# A nanobody against a bacterial Activator of Hsp90 ATPase homologue 1/2-like C-terminal domain-containing protein

A phenylalanine was the only aromatic residue at the site on this target, a bacterial Activator of Hsp90 ATPase homologue 1/2-like C-terminal domain-containing protein. It sat on a helical surface beside a largely hydrophobic strand, with acidic residues around both.

Target sequence: MRSTINKTIVLPAKADQLFRMYLDADVHAAFTGAPARVSDVAGAPFEAFGGLLKGTMLSVIKPRLIVQSWRSVNFADDAPDSTLILSFSDEDGEGRIDLVHVDVPENDYQGVTGGWDSRYFEPWLSYLQNN

Starting nanobody sequence: QVQLQESGGGLVQAGGSLRLSCTTSGFTSSISRISWFRQAPGEEREFVGAILTSSGTTYYADSVKGRFTISRDNAKNTFYLQMNSLKTEDTAVYYCAARLYLRRRGGGYDYWGQGTQVTVSS

Predicted starting complex, target first:
């Protein structure tokens, strides 16, 4: 059984800045607090949290859309990767991220859902407010 | 959790001025905007204006543009609604409301104050 996660968040930075922060490996690592390997090149590998998350950049349309495959160490070895879609837009002068994360396996669904908030968006907000 | 407390309401003569305060506490860094609403007896709650906490950008309903101004004092965790050139039609209970960052999908406001009465006499 596989499910979809939907989230919408607003952060105190313009959409273009949020887009670039996600795709800049040093900045991504700074706001999450863990090593990252990411780029804006379709086909390039994606890694976060020192390899706990892995995937491939599938489509990067500046400054609006990121599509990537995504798996965590909690996915079964024979499970297919999930697909992560991040859409960036401006809302009243602040950046809005619409997250659609498809094909998340049941055994990791609750952890991934909570992890988007606790490991990405909460630290990201804190980083933006302190830098 | 975020808490909001309005103050500064009262009786004022038409053409006069009044300043409302909205004091915030709790996780105030999580607030993305503060908005003011008002409600007259027997009417629906009406948007008055809003301020974004990150940029200070303000928005106003057409009925109050040019007369009302929203501002912020970061040191006091307080937002203000300055109401000038008041009209009897401005008589209402005024509320402040907070919208947070990290919102779930959907509209609306996450926290509301208790309201403060403004009465404009002719």
């Amino acid at each position: 059984m596989r499910s979809t996660i939907n989230k919408t968040i607003v952060l105190p930075a313009k959409a273009d800045q949020l887009f670039r922060m996600y795709l800049d490996a040093d900045v991504h690592a700074a706001f999450t607090g863990a090593p990252a390997r990411v780029s804006d090149v379709a086909g390039a590998p994606f890694e976060a949290f020192g390899g706990l998350l892995k995937g491939t950049m599938l489509s990067v349309i500046k400054p609006r859309l990121i599509v990537q495959s995504w798996r965590s160490v909690n996915f079964a070895d024979d499970a297919p990767d999930s697909t992560l879609i991040l859409s960036f837009s401006d809302e009243d002068g602040e950046g809005r991220i619409d997250l659609v994360h498809v094909d998340v396996p049941e055994n990791d669904y609750q952890g991934v859902t909570g992890g988007w908030d606790s490991r990405y968006f909460e630290p990201w907000l804190s980083y933006l407010q302190n830098n | 959790q975020v808490q909001l407390q309005e103050s500064g309401g009262g009786l004022v003569q038409a053409g006069g001025s009044l300043r409302l305060s909205c004091t915030t506490s709790g996780f105030t860094s999580s607030i993305s905007r503060i908005s003011w609403f008002r409600q007259a007896p027997g009417e629906e709650r009406e948007f008055v204006g809003a301020i974004l906490t990150s940029s200070g950008t303000t928005y106003y309903a057409d009925s109050v543009k040019g007369r009302f101004t929203i501002s912020r004092d970061n040191a006091k965790n307080t937002f203000y609604l300055q109401m000038n050139s008041l009209k009897t039609e401005d008589t209402a209970v005024y509320y402040c409301a907070a919208r947070l960052y990290l919102r779930r999908r959907g509209g609306g406001y996450d926290y509301w104050g208790q309201g403060t009465q403004v009465t404009v006499s002719s």

All structures and binding effects described here were computed, not measured. Numbering is sequential along each chain and follows no antibody scheme.

In the starting model, the binder's CDR3 laid Tyr101 against target Val10, Leu11, Pro12 and Leu125, with a hydrogen bond to Glu94. Its neighbour Leu102 sat among target Ile9, Phe121, Glu122 and Leu125, while binder Arg33, Leu52 and Tyr59 gathered around the target's loop residue Asp92. Each step made substitutions in the parent, meaning the best binder up to that point.

## CDR3 and the surface around target Phe121

Step 1 put leucine in place of Tyr101 and tryptophan in place of Leu102, and the modelled interaction became far weaker. No reliable pose emerged, so the new contacts were unknown. Leucine could not supply the hydrogen bond to target Glu94, and tryptophan may have been too bulky beside target Phe121, but the effects were not separated.

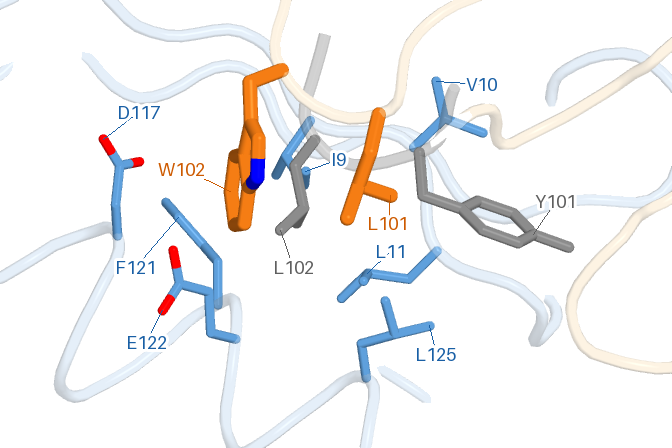
Leucine at binder 101 and tryptophan at 102 near target Val10, Phe121 and Leu125, with old side chains gray, new ones orange and target residues blue. Dashes in these pictures mark polar contacts in a single prediction; the text goes by what most predictions agree on, which may be fewer bonds.

Step 2, with asparagine in place of Arg33 and methionine in place of Leu102, weakened the predicted interaction. The binder could not be placed with confidence. Losing the salt bridge to target Asp92 was one plausible cause, and exchanging a branched side chain for a more flexible one was another.

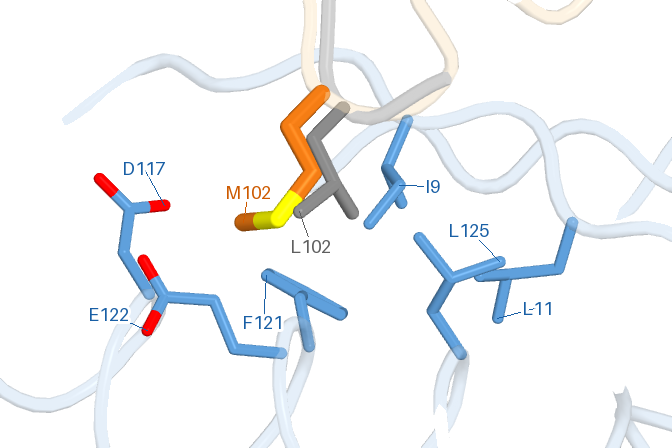
Methionine in place of binder Leu102, with target Ile9, Phe121, Glu122 and Leu125.

Proline in place of Gly106, in step 3, left the modelled interaction about the same. Neither residue made steady contact with the target, and the loop apparently tolerated the stiffer backbone.

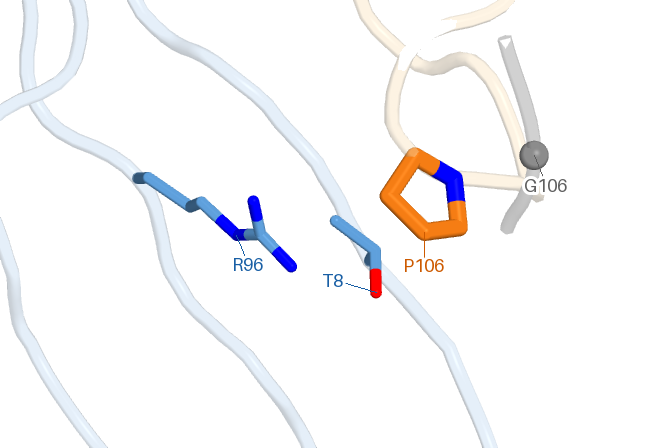
Proline in place of binder Gly106, with target Thr8 and Arg96.

Step 4 combined histidine in place of Arg104 with glutamine in place of Arg105, and predicted binding hardly moved. Arg104 had grazed target Thr8, and histidine only brushed target Lys7, Thr8, Ile9 and Asp117. Binder position 105 had no steady partner either way, so these two charges seemed to contribute little in this parent.

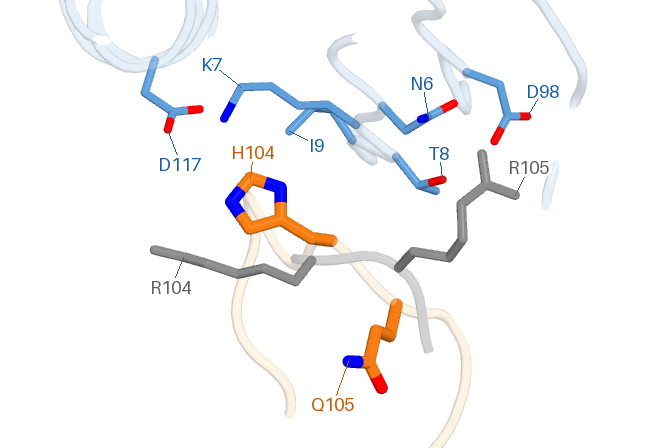
Histidine at binder 104 and glutamine at 105, with target Lys7, Thr8, Ile9 and Asp117.

In step 5, asparagine in place of Ser29 and phenylalanine in place of Arg103 made no appreciable difference to the modelled interaction. Binder position 29 kept its hydrogen bond to target Gln129, which ran through the backbone. The phenylalanine rested on target Asp117 and Glu122, whereas arginine had lacked a steady contact, but this brought no net gain.

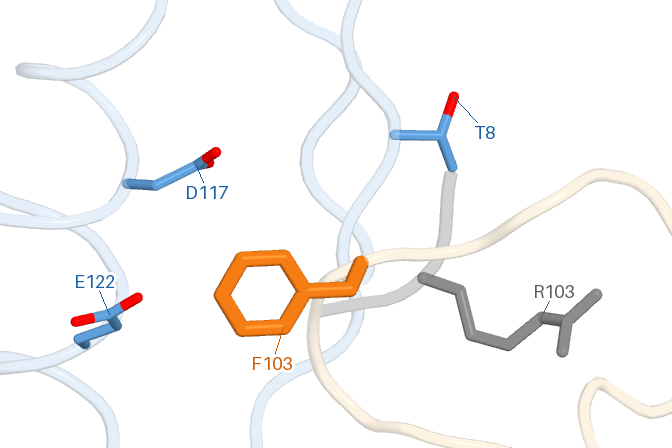
Phenylalanine in place of binder Arg103, with target Thr8, Asp117 and Glu122.

Step 6 introduced histidine in place of both Ser29 and Leu102. The modelled interaction weakened, and no dependable pose remained. A polar ring may have suited target Ile9, Phe121 and Leu125 less well than leucine did, although the CDR1 substitution could have contributed.

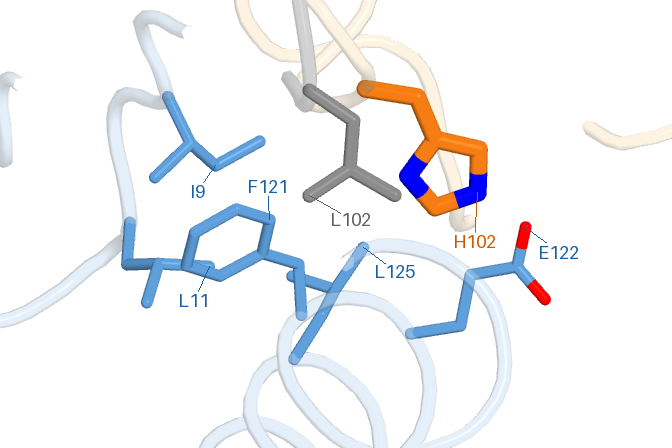
Histidine in place of binder Leu102, with target Ile9, Phe121 and Leu125.

With isoleucine in place of Leu102 and glutamate in place of Gly107, step 7 strengthened the modelled interaction and replaced the starting design as parent. Isoleucine stayed against target Ile9, Phe121 and Glu122 but left Leu125, while glutamate gave a previously unengaged position a salt bridge to target Arg96. Binder Arg103 gained a backbone hydrogen bond and packing with target Thr8, plus a salt bridge to target Glu91.

These gains apparently outweighed the loss of the hydrogen bonds from binder Ser29 and Tyr101, and of Leu52's contact with target Asp92. Neither substitution could be credited alone.

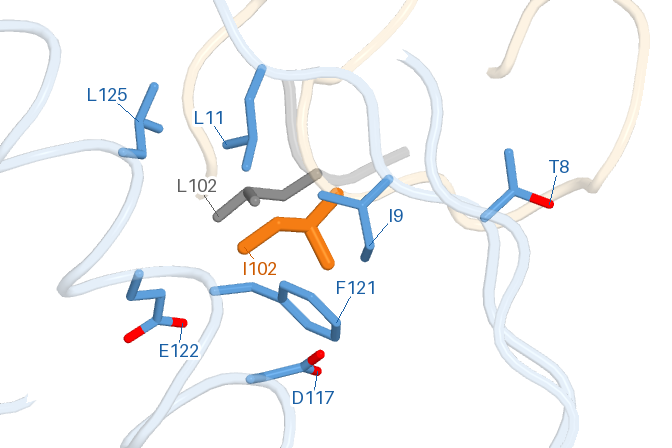
Isoleucine in place of binder Leu102, with target Ile9, Phe121, Glu122 and Leu125.

## The acidic patch at target Asp92 and Glu94

Step 8 placed histidine in place of Leu52 and isoleucine in place of Ser54, making the predicted interaction much weaker. Both CDR2 residues had met target Glu94, leucine by packing and serine by a hydrogen bond. The variant had no trustworthy pose, but removing a hydroxyl and adding bulk beside a carboxylate may have been costly.

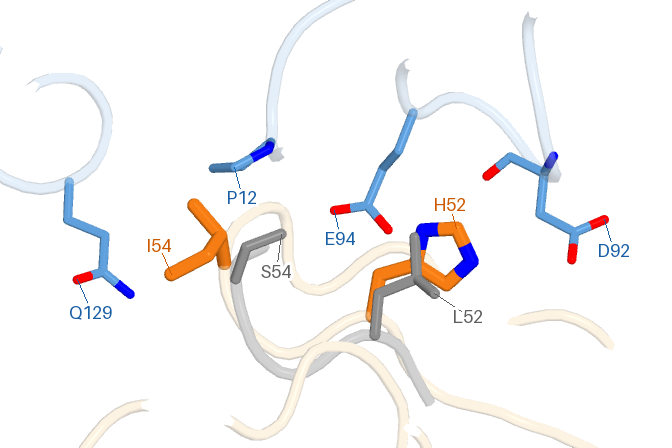
Histidine at binder 52 and isoleucine at 54, with target Pro12, Asp92 and Glu94.

Tyrosine in place of Leu52 and serine in place of Gly106 gave a weaker modelled interaction in step 9. Tyrosine exchanged leucine's contact with target Glu94 for packing and a hydrogen bond at Asp92. Serine made a backbone hydrogen bond to target Arg96, which glycine had only grazed. These added bonds did not explain the decline.

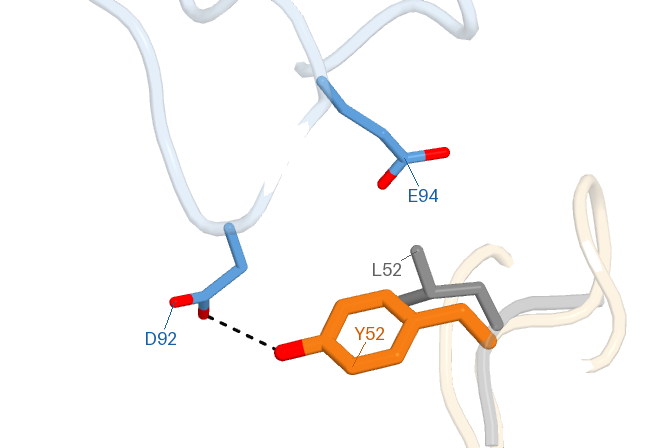
Tyrosine in place of binder Leu52, with target Asp92 and Glu94.

Step 10 used leucine in place of both Ser54 and Tyr101, and the modelled interaction weakened sharply. Serine had bonded to target Glu94, while tyrosine had paired its backbone with target Val10 and covered Leu11, Pro12 and Leu125. The new pose was too uncertain to interpret, though both positions had lost a polar group near an acidic surface.

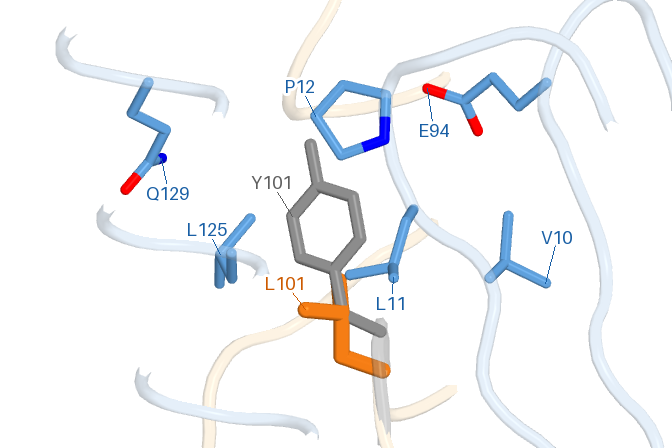
Leucine in place of binder Tyr101, with target Val10, Leu11, Pro12 and Glu94.

Glycine in place of Arg33, the sole substitution in step 11, weakened predicted binding. The salt bridge to target Asp92 disappeared, and renewed contact between that aspartate and binder Leu52 did not compensate. This suggested that the charge pair was useful.

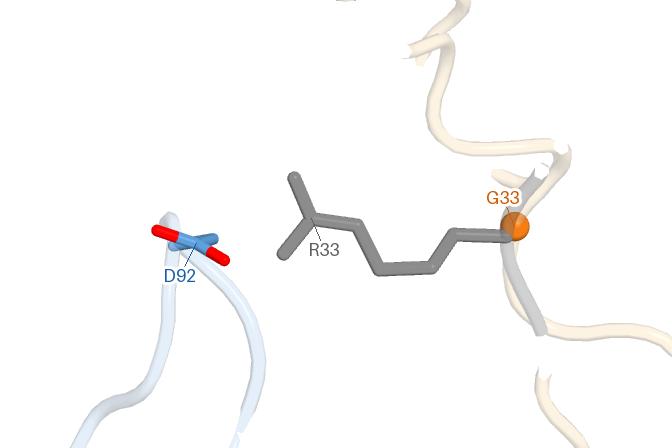
Glycine in place of binder Arg33, with target Asp92.

## CDR3 along the target's strand and helix

Step 12 put arginine in place of Tyr101; the modelled interaction was essentially unchanged, and the parent kept tyrosine. Arginine preserved the backbone pairing with target Val10 and the contact with Leu125, adding a hydrogen bond to Val10's backbone and a salt bridge to Glu94. These polar gains may have balanced the packing lost at target Leu11 and Pro12 and elsewhere.

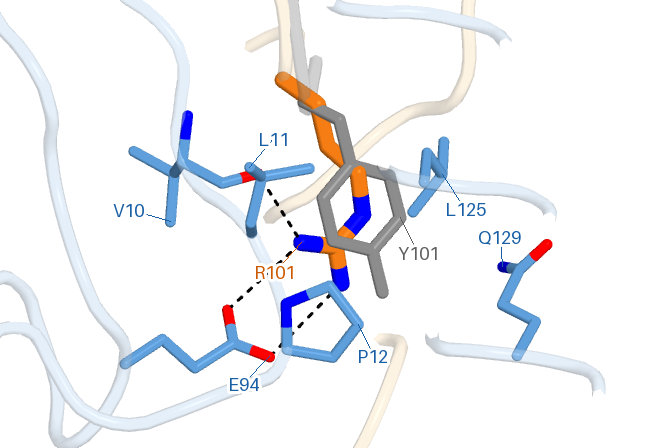
Arginine in place of binder Tyr101, with target Val10, Glu94 and Leu125.

In step 13, histidine in place of Arg103 made the modelled interaction stronger and was carried forward. Histidine still lay against target Thr8, though without arginine's backbone bond there or its salt bridge to Glu91. Removing a positive charge close to target Arg96 may have helped, as may adjustments nearby: binder Tyr101 regained its bond to target Glu94, and binder Ile102 reached target Leu125. Binder Ser54 lost its own bond to that glutamate.

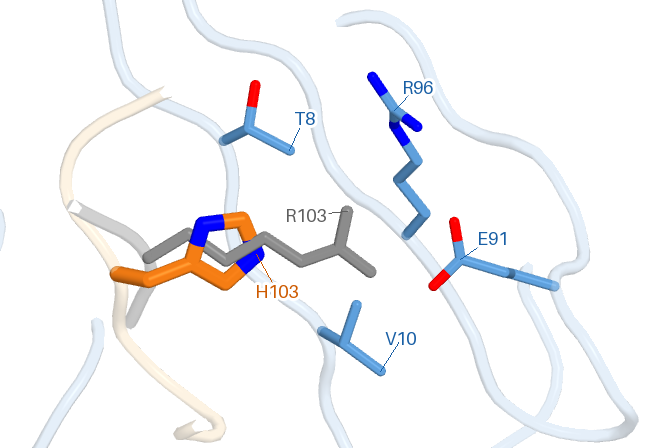
Histidine in place of binder Arg103, with target Thr8, Glu91 and Arg96.

Asparagine in place of Tyr59 and phenylalanine in place of Ile102 left the predicted interaction far weaker in step 14. Binder position 59 lost its hydrogen bond to the backbone of target Asp92 and found no other partner. Phenylalanine touched the same target residues as isoleucine, and binder Ser29 and Ser54 recovered hydrogen bonds. The loss at 59 or a poorer fit of the larger ring at 102 could have been responsible.

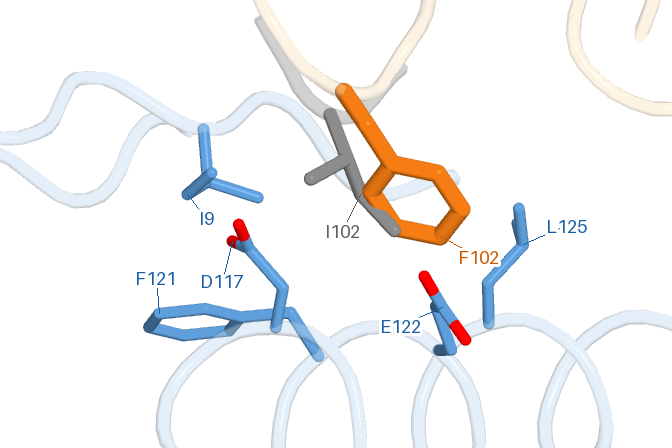
Phenylalanine in place of binder Ile102, with target Ile9, Phe121, Glu122 and Leu125.

Step 15 paired leucine in place of Tyr101 with valine in place of Arg104, greatly weakening the modelled interaction. No credible pose was found. Besides removing the tyrosine ring, the step removed an arginine that in this parent formed a salt bridge with target Asp117, despite lying near the positive Lys7. Either loss may have mattered.

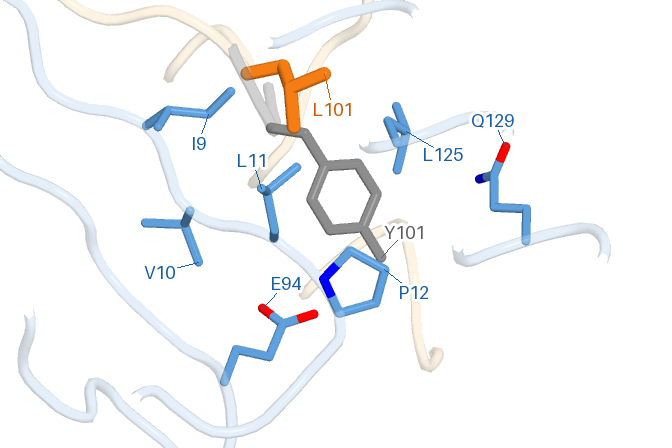
Leucine in place of binder Tyr101, with target Val10, Pro12, Glu94 and Leu125.

## The CDR1 and CDR2 rim and the adjoining CDR3 contacts

Step 16 brought asparagine in place of Ser30 and phenylalanine in place of Tyr59. The modelled interaction became far stronger, and both entered the parent. Binder position 30 stayed marginal, brushing target Leu125 but no longer Gln129, whose hydrogen bond to the backbone of binder Ser29 returned. Phenylalanine leaned on target Asp92, where tyrosine had bonded to the backbone. The ring may have settled better without its hydroxyl, but neither substitution was isolated, and these modest shifts did not explain the size of the gain.

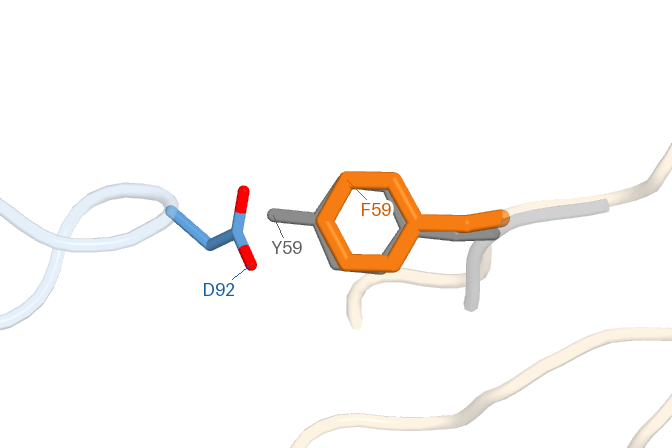
Phenylalanine in place of binder Tyr59, with target Asp92.

With arginine in place of Ser54, step 17 weakened the predicted interaction. Serine had again bonded to target Glu94 in this parent; arginine instead reached target Pro12 and the backbones of Leu128 and Gln129. CDR3 gained contacts too, so the result suggested that a small hydroxyl here was worth more than a longer reach.

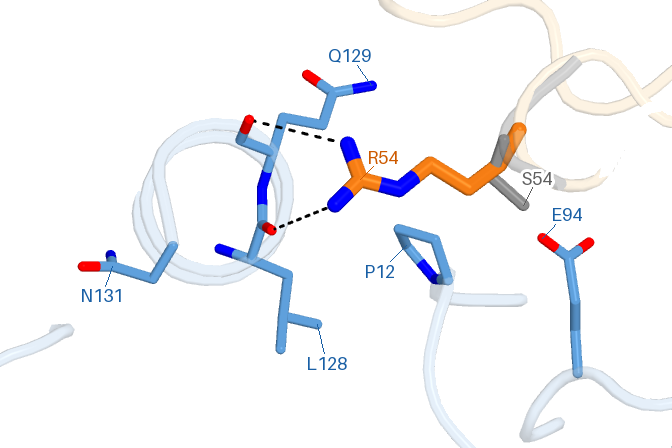
Arginine in place of binder Ser54, with target Pro12, Glu94, Leu128 and Gln129.

Step 18 put valine in place of Tyr101 and lysine in place of His103, and the modelled interaction was much weaker. In the parent, histidine lay against target Asp117 and hydrogen-bonded to Glu122, while tyrosine spanned the target's strand, Glu94 and Leu125. The variant could not be positioned reliably. Valine was probably too short for tyrosine's role, though lysine may have shared the blame.

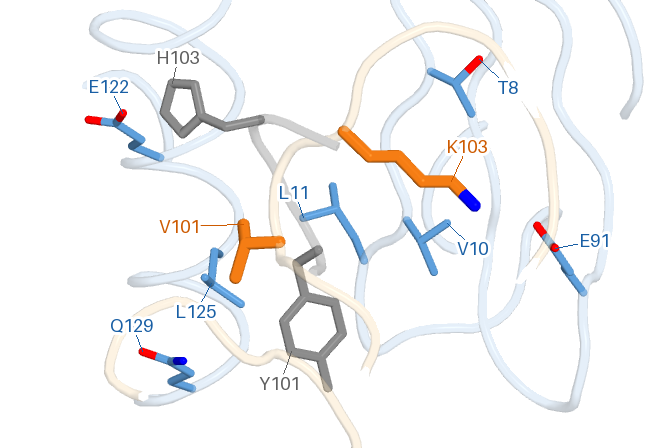
Valine at binder 101 and lysine at 103, with target Val10, Leu11, Glu122 and Leu125.

## The whole interface

The best design came from step 16, with a modelled interaction far stronger than at the start. It carried Asn30, Phe59, Ile102, His103 and Glu107, and its interface was predicted with confidence.

Final nanobody sequence: QVQLQESGGGLVQAGGSLRLSCTTSGFTSNISRISWFRQAPGEEREFVGAILTSSGTTFYADSVKGRFTISRDNAKNTFYLQMNSLKTEDTAVYYCAARLYIHRRGEGYDYWGQGTQVTVSS

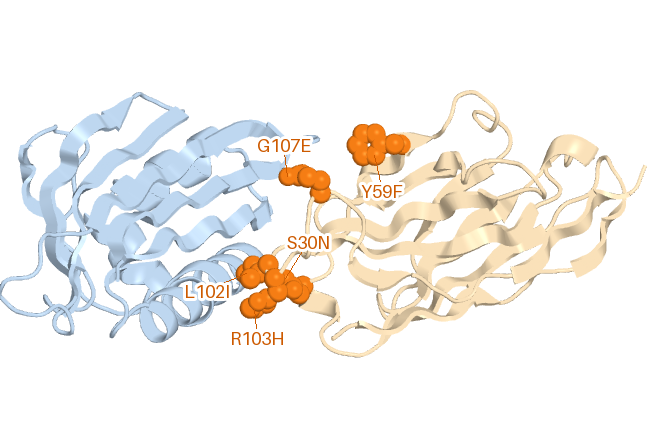
The final complex, with the target pale blue, the binder pale orange and side chains that differ from the start as orange spheres.

The predictions favored a CDR3 that paired its backbone with target Val10 and carried a long, polar-tipped side chain at 101, either tyrosine or arginine. At binder 102 they favored a branched aliphatic residue against target Phe121 and Leu125. Histidine at 103 suited target Asp117 and Glu122, and glutamate at 107 complemented target Arg96, although it arrived only together with Ile102. Around the acidic patch, the preferred binder offered Arg33 and Phe59 to target Asp92, a small Ser54 to target Glu94, and Arg99 and Arg104 to target Glu91.

The predictions disfavored glycine at binder 33 and arginine at 54, each tested alone. On the less direct evidence of paired substitutions, they also argued against leucine or valine at 101, rings or methionine at 102, rings at 52, hydrophobic residues at 54, and losing the ring at 59.